# Side-chain replacements in a minibinder against a DUF427 protein

The target is a DUF427 domain-containing protein from Paracoccaceae, possibly one domain of a longer chain. The binder is a helical protein of 89 residues.

Target sequence: MTDASDHTGLDLTIRPAEGKWVAYTGGAIYAETSAAIELVAGDLPPVIFFPRADVAMAFFDRSSKATHAPGMGEATHFSIDAKSKVLDSAALSYEAPEAGAEAIRDYVTFNTDVVTVEKH

Starting binder sequence: SFFFAFDSEEMREFMERMVEAFRKKMERGAFDLDDEDDREWAREQVRVMLKNLLRRIGVRLSDEEFDRLVEELFAELMRRLREILREAQ

Computed backbone of the complex, before any changes:
Amino acid sequence: MTDASDHTGLDLTIRPAEGKWVAYTGGAIYAETSAAIELVAGDLPPVIFFPRADVAMAFFDRSSKATHAPGMGEATHFSIDAKSKVLDSAALSYEAPEAGAEAIRDYVTFNTDVVTVEKH
Amino acid sequence: SFFFAFDSEEMREFMERMVEAFRKKMERGAFDLDDEDDREWAREQVRVMLKNLLRRIGVRLSDEEFDRLVEELFAELMRRLREILREAQ
Repeated sequence: MTDASDHTGLDLTIRPAEGKWVAYTGGAIYAETSAAIELVAGDLPPVIFFPRADVAMAFFDRSSKATHAPGMGEATHFSIDAKSKVLDSAALSYEAPEAGAEAIRDYVTFNTDVVTVEKH
Repeated sequence: SFFFAFDSEEMREFMERMVEAFRKKMERGAFDLDDEDDREWAREQVRVMLKNLLRRIGVRLSDEEFDRLVEELFAELMRRLREILREAQ
């Protein structure tokens, strides 16, 4: 199994996500796009990635935290400066993805524990 | 014209949040008002956030109205950031 398939033998599909997608929390929208991509692995919920150009990065602060996602690469973490509080590690980007995950380069995905991601 | 076009609490909060976000970036050296690439990045941030705000509040503008408003908000943002920078030094 190559490093790009470190989703533990699950078939990994990266494809355009149908429709318009929105990421929001605390009464504010932080991303909206019709050009999202989704990463699907087995029966896991799809992971929605937003083009960086459609993300309100002005409200994001890059943190020094870096984690490694086998098969995808090093994740850059961002906090979101929301109206009432700072949301730590609320967004991730893979700025140097491993082979097999090149399609997510510089896309942004959100931590759905604290950011709502919906198809509209 | 800016306040006339945006006389709502949501629009005032939008500008205040943008100014604060960019102020923090300037303080950290992550945004340079004198760098053309950074100014273009800021213009695109205004565009993204305005699009998101209008969708949330249900306001629709023509492409021309939207583009004009982006330029007005961008100019006001730059003016406020210049003032902040001048007051700091």

The site on the target includes a strand from A28 to E32, a loop and short helix from A53 to F59, and the nearby F60, D61 and D81 to K83. The binder faces it with helices 1 and 2.

Every structure and every effect on binding described here is computed, not measured. Each variant is compared with the parent, meaning the best design up to that point.

## R56→N

The binder's R56, in helix 2, hydrogen-bonds to the backbone of target G27 and lies near the positively charged target K83. With asparagine here, predicted affinity is higher. N56 keeps the backbone bond without putting a like charge beside K83, which probably explains the gain. The variant becomes the parent.

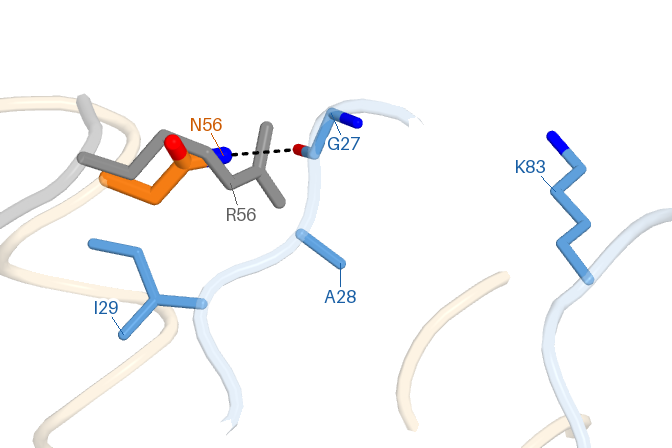
R56→N near target G27, I29 and K83, with the old side chain gray, the new one orange and target residues blue. Here and below, any dashes link polar atoms that lie close in one sampled model; the description keeps to bonds found in a majority of the models.

## K25→R and N52→Q

In binder helix 1, K25 touches target A58, hydrogen-bonds to the F60 backbone and forms a salt bridge with D61. In helix 2, N52 rests against target I29. The modelled interaction gets weaker, and the parent stays. The variant has no reliable placement on the target, so it is unclear which of these conservative replacements is responsible.

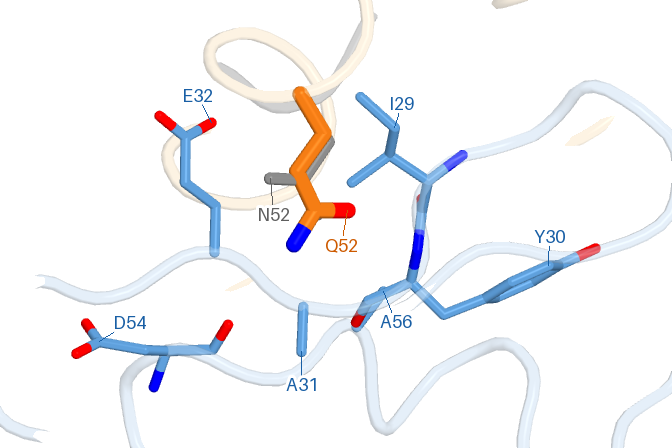
N52→Q beside target I29 to E32, D54 and A56.

## R17→L

R17, in binder helix 1, lies against target F59 and hydrogen-bonds to Y30 and the D81 backbone. Predicted binding is much weaker with leucine, which is dropped. No dependable bound arrangement emerges. Leucine is shorter and cannot make side-chain hydrogen bonds, suggesting that this position needs reach, a polar tip or both.

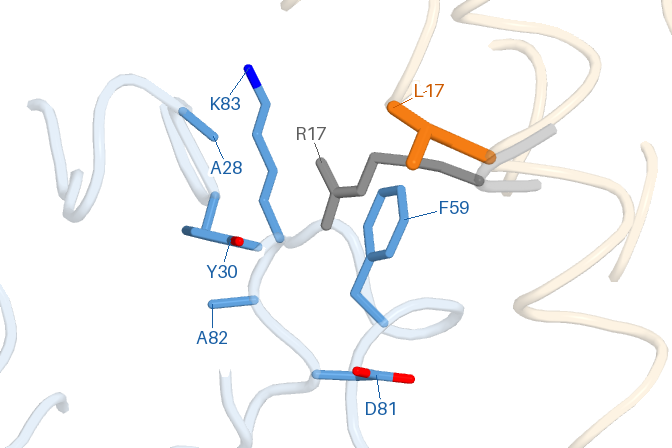
R17→L among target Y30, F59, D81 and K83.

## R55→L

The binder's R55, in helix 2, contacts target I29, forms a salt bridge with E32 and hydrogen-bonds to H120, but also sits near the like charge of K20. Predicted affinity is much higher, and L55 is carried forward. Leucine lies against I29 and E32, while binder K51 takes over the salt bridge. The likely benefit is nonpolar contact without repulsion from K20, with E32 still paired.

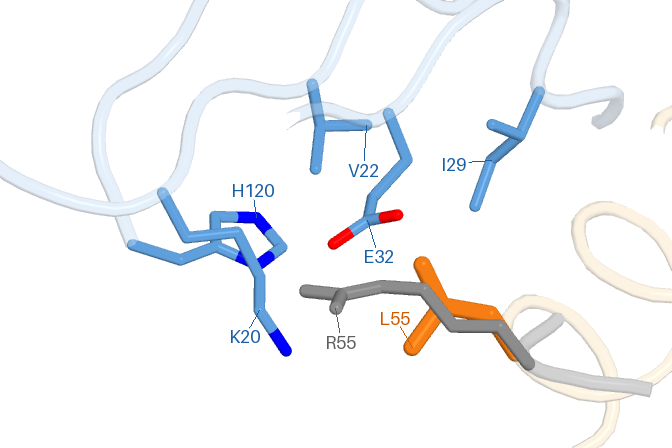
R55→L with target K20, I29, E32 and H120.

## R17→Y and M49→I

Binder R17 hydrogen-bonds to target Y30 and the D81 backbone and touches F59 and K83. M49, in helix 2, touches target A58 and F59. Together the replacements make the modelled interaction stronger, and both enter the parent.

Y17 preserves arginine's contacts and also leans on D81. I49 stays against F59, and binder Q45 gains contact with target A56. Tyrosine plausibly suits the spot because it combines a broad ring with a polar tip and brings no positive charge toward K83, though its effect cannot be separated from that of I49.

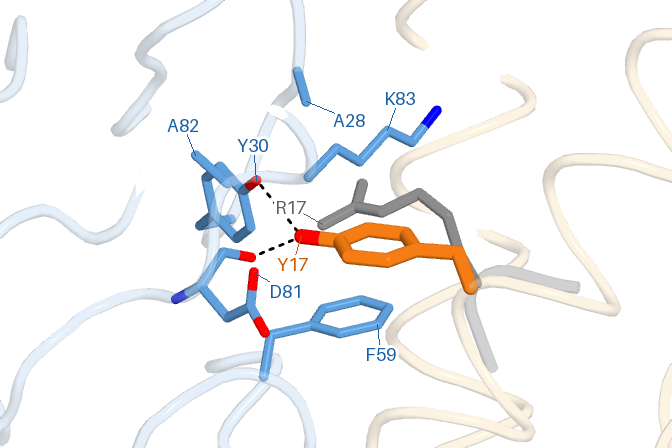
R17→Y among target Y30, F59, D81 and K83.

## W41→V and N56→H

In binder helix 2, W41 covers target M57 and A58, while N56 bonds to the G27 backbone and touches I29. Predicted binding is much weaker, so neither replacement is kept. H56 retains asparagine's contacts, but V41 has no persistent contact with the target. Loss of the large tryptophan surface is the likelier cause, although the pair does not isolate it.

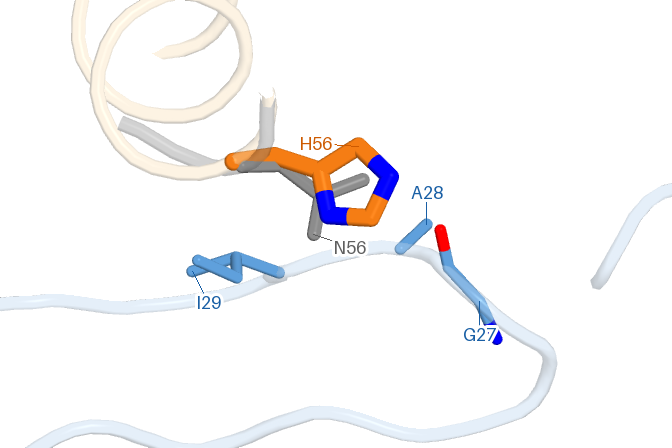
N56→H beside target G27, A28 and I29.

## Q45→L

Q45, in binder helix 2, hydrogen-bonds to the backbone of target V55, M57 and A58 and fits against A56 to A58. This replacement alone makes predicted affinity much lower, and glutamine stays. The variant cannot be placed with confidence. Leucine is similar in size but lacks the amide, so it probably leaves the target's backbone groups without partners.

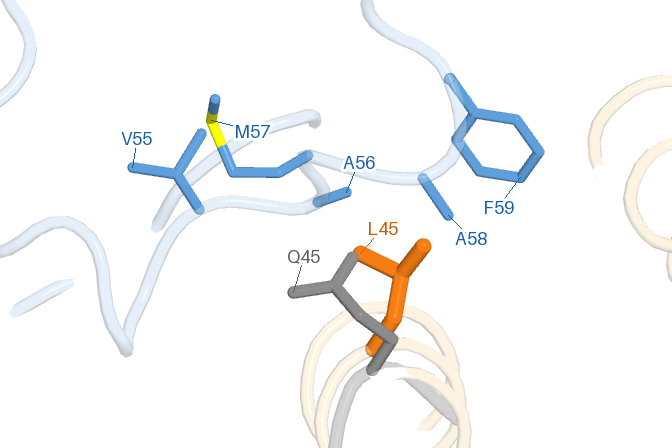
Q45→L, laid onto the parent's pose, beside target V55 to F59.

## R68→Q

R68 belongs to binder helix 3 and makes no lasting contact with the target. Predicted binding is essentially unchanged, and the parent is retained. Q68 is also clear of the interface, so removing this charge appears to matter little.

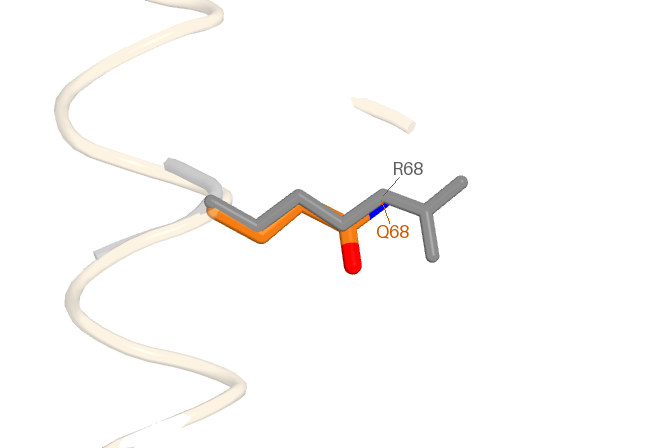
R68→Q, with no target residue close enough to draw.

## Y17→T, W41→L and L55→T

Binder Y17 engages target Y30, F59, D81 and K83, W41 covers M57 and A58, and L55 meets I29 and E32. The modelled interaction gets much weaker, and the variant is discarded.

T17 reaches only F59, L41 falls away from the target, and T55 trades nonpolar contact for a hydrogen bond to E32. Binder K51 also loses its bonds to E32, and V48 its contact with target A56. The smaller side chains seem to thin the interface in several places, so no single one can be blamed.

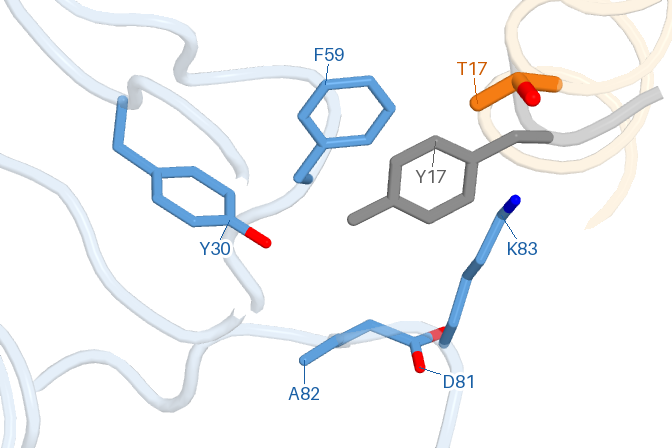
Y17→T near target Y30, F59, D81 and K83.

## N56→D

The binder's N56 touches target I29 and hydrogen-bonds to the G27 backbone. Predicted affinity stays about level, and N56 remains. Aspartate keeps the I29 contact but loses the hydrogen bond. That bond therefore seems dispensable, in keeping with the idea that R56→N helped by removing a positive charge.

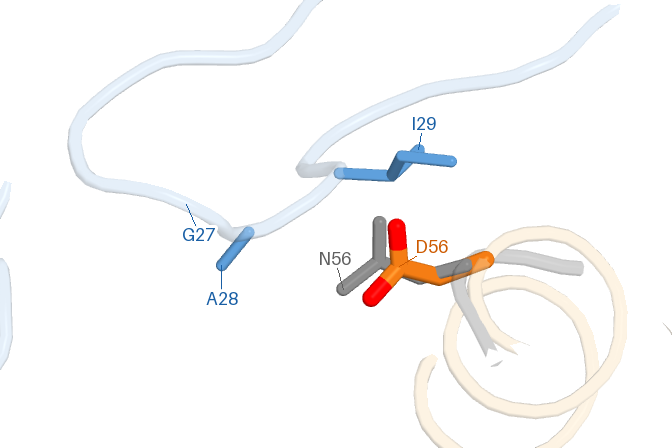
N56→D beside target G27, A28 and I29.

## Y17→I, K25→I and N52→W

Binder Y17 bonds to target Y30 and D81 while touching F59 and K83. K25 touches A58 and bonds to the F60 backbone, and N52 rests on I29. Predicted binding is much weaker, and the parent stands. With no trustworthy bound structure, the cause is uncertain. Both isoleucines remove hydrogen-bonding groups, and tryptophan may be too bulky beside the strand.

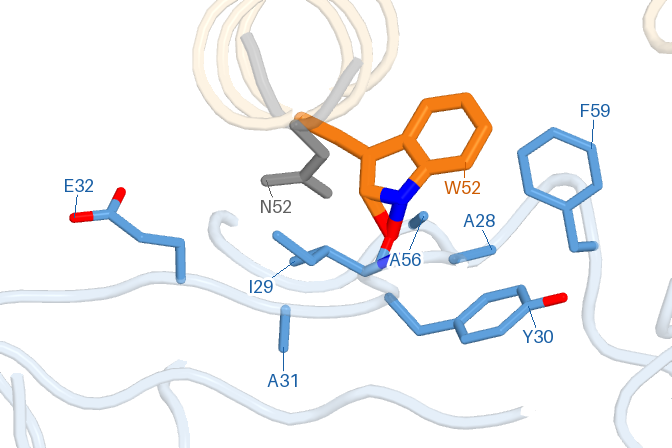
N52→W with target A28 to E32, A56 and F59.

## E9→D

E9, early in binder helix 1, has no sustained contact with the target. The modelled interaction is about as strong as before, and the replacement is not adopted. D9 keeps the charge and likewise stays off the target, so little effect is expected.

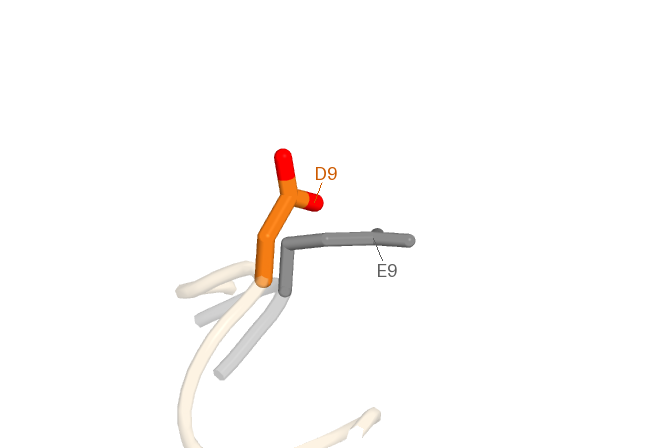
E9→D, with no target residue within drawing range.

## S1→P, W41→A and E65→Q

The binder's N-terminal S1 and its helix 3 residue E65 do not steadily touch the target, whereas W41 covers target M57 and A58. Predicted affinity is much lower, and nothing is carried forward. The variant finds no convincing position on the target. As the only interface replacement, W41→A is the main suspect, though the others could affect the binder itself.

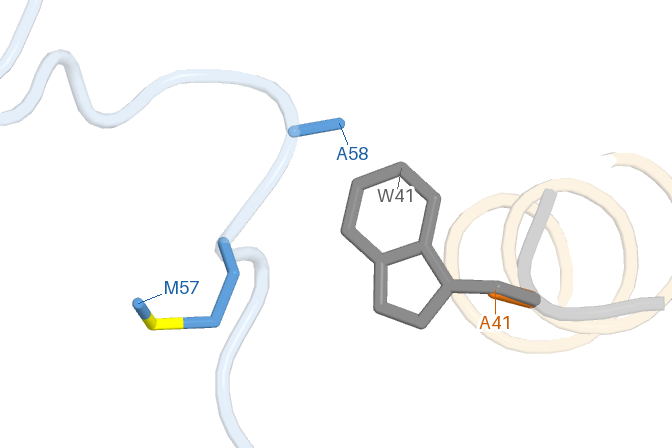
W41→A, laid onto the parent's pose, near target M57 and A58.

## L33→V, N52→L and L53→H

Binder N52 touches only target I29. L33, in a loop, and L53, in helix 2, have no regular target contacts. Predicted binding is stronger, and all three replacements pass into the parent.

L52 spreads along target I29, Y30, A31 and E32, while V33 and H53 remain out of contact and binder Q45 loses its contact with A56. The broader nonpolar fit against the strand is the most plausible source of the gain, but leucine is not tested alone.

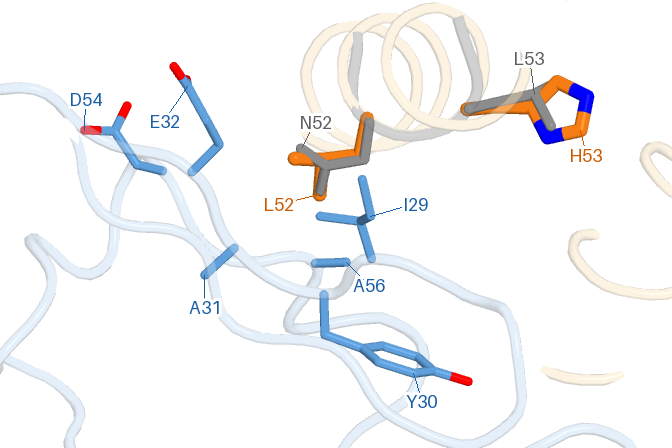
N52→L and L53→H near target I29 to E32, D54 and A56.

## K24→N, K25→L and W41→M

In binder helix 1, K24 forms a salt bridge with target D81. K25 forms one with D61, bonds to the F60 backbone and touches A58, and W41 covers M57 and A58. The modelled interaction gets much weaker, leaving the parent in place.

N24 only grazes D81, L25 keeps just the A58 contact, and M41 does not settle against the target. New contacts from binder R28 to D61 and Q45 to A56 apparently cannot offset the combined loss of the lysines and tryptophan.

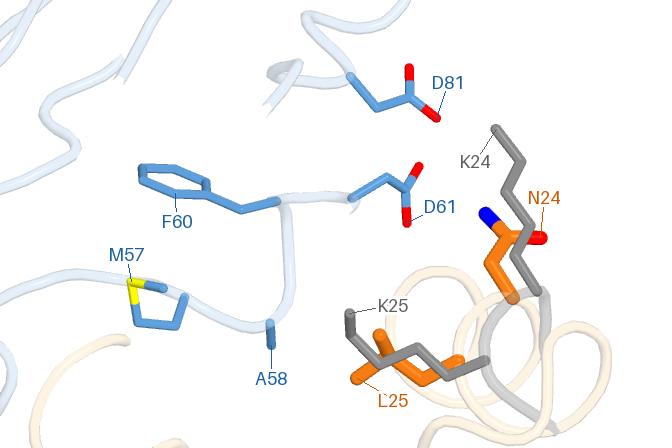
K24→N and K25→L near target A58, F60, D61 and D81.

## V48→F and N56→Y

V48, in binder helix 2, sits against target D54 and V55, and N56 meets the G27 backbone and I29. Predicted affinity is much lower, and both replacements are rejected.

F48 adds contact with A56, and Y56 with G27. However, binder Q45 loses its bond to the V55 backbone, I49 leaves A56 and L52 leaves E32. One or both rings may shift helix 2 out of its close fit, showing how local gains can cost contacts elsewhere.

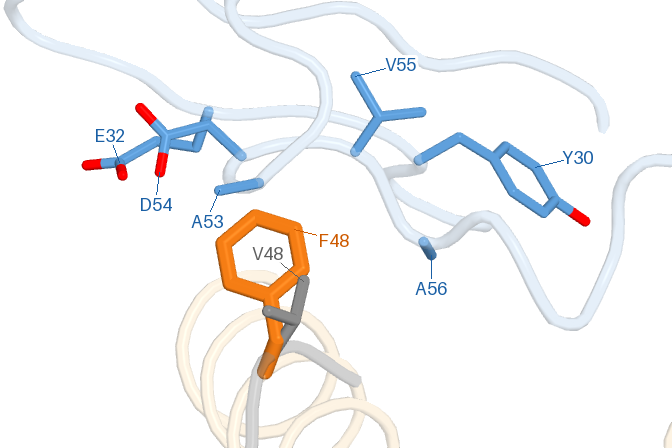
V48→F near target Y30, E32 and A53 to A56.

## L55→Q and N56→F

Binder L55 lies against target I29 and E32, and N56 touches I29 and bonds to the G27 backbone. Predicted binding is much weaker, so the parent is unchanged. Q55 keeps leucine's contacts and adds a hydrogen bond to E32. F56 touches G27 and I29 without the backbone bond, and binder Q45 loses its bond to target V55. These changes only partly explain so large a drop, but a polar residue at 55 or a ring at 56 may seat the helix less well.

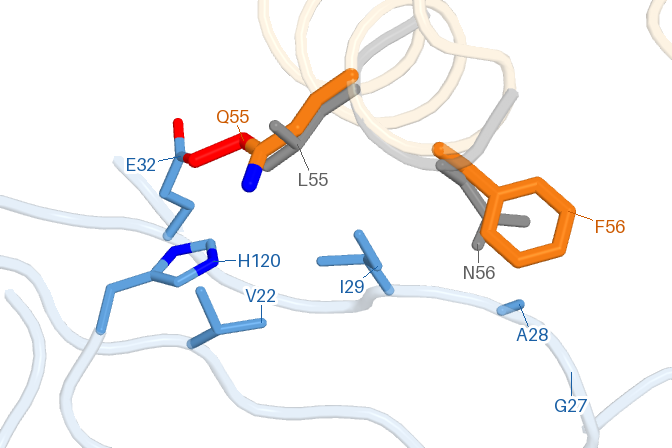
L55→Q and N56→F near target G27, I29, E32 and H120.

## R28→E, Q45→V and L55→Q

R28, in binder helix 1, forms a salt bridge with target D61. Q45 bonds to the backbone of V55, M57 and A58, and L55 meets I29 and E32. The modelled interaction gets much weaker, and the variant is set aside. Its placement is too uncertain to read contacts from. Losing the Q45 amide could suffice, given Q45→L, and E28 may also repel D61.

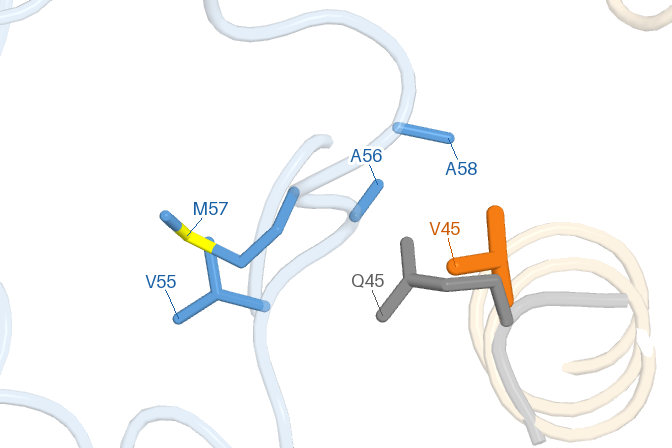
Q45→V, laid onto the parent's pose, beside target V55 to A58.

## The final design

The best design carries R17→Y, L33→V, M49→I, N52→L, L53→H, R55→L and R56→N. Its predicted affinity is much higher than that of the starting binder, and its interface is modelled with confidence.

Final binder sequence: SFFFAFDSEEMREFMEYMVEAFRKKMERGAFDVDDEDDREWAREQVRVILKLHLLNIGVRLSDEEFDRLVEELFAELMRRLREILREAQ

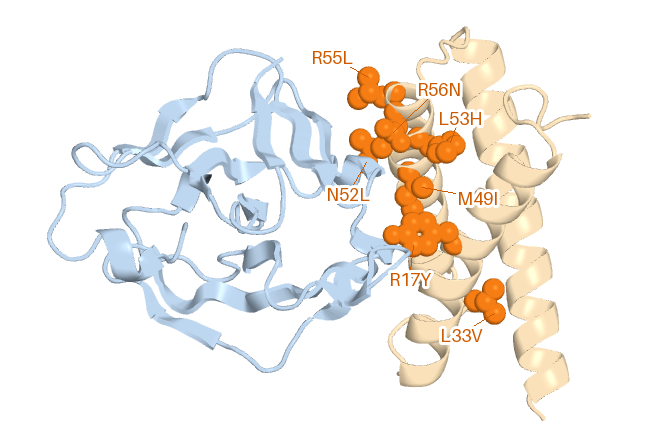
The final complex, with the target pale blue, the binder pale orange and side chains that differ from the start as orange spheres.

## What this target wants from a binder

Around the target's short helix, the predictions favor glutamine at binder position 45 to bond with the backbone, and a long side chain with a polar tip at 17, such as tyrosine, to reach Y30 and D81 across F59. Leucine at either position sharply weakens predicted binding. Binder A21, F22, I49 and W41 supply nonpolar contact here. Every variant lacking W41 has much lower predicted affinity, although each also carries other replacements.

Along the target's I29 to E32 strand, the predictions favor leucine at binder position 55 and probably at 52, with K51 pairing with E32. A small polar residue, asparagine or aspartate, suits 56. Binder K24, K25 and R28 complement target D81 and D61, though their individual contributions are untested.

The predictions argue against arginine at binder positions 55 and 56, near target K20 and K83. Less firmly, they disfavor polar residues at 55 and aromatic rings at 48 or 56. Overall, they favor moderately sized nonpolar side chains against the strand, with polar groups kept wherever the target's backbone and acidic residues need partners.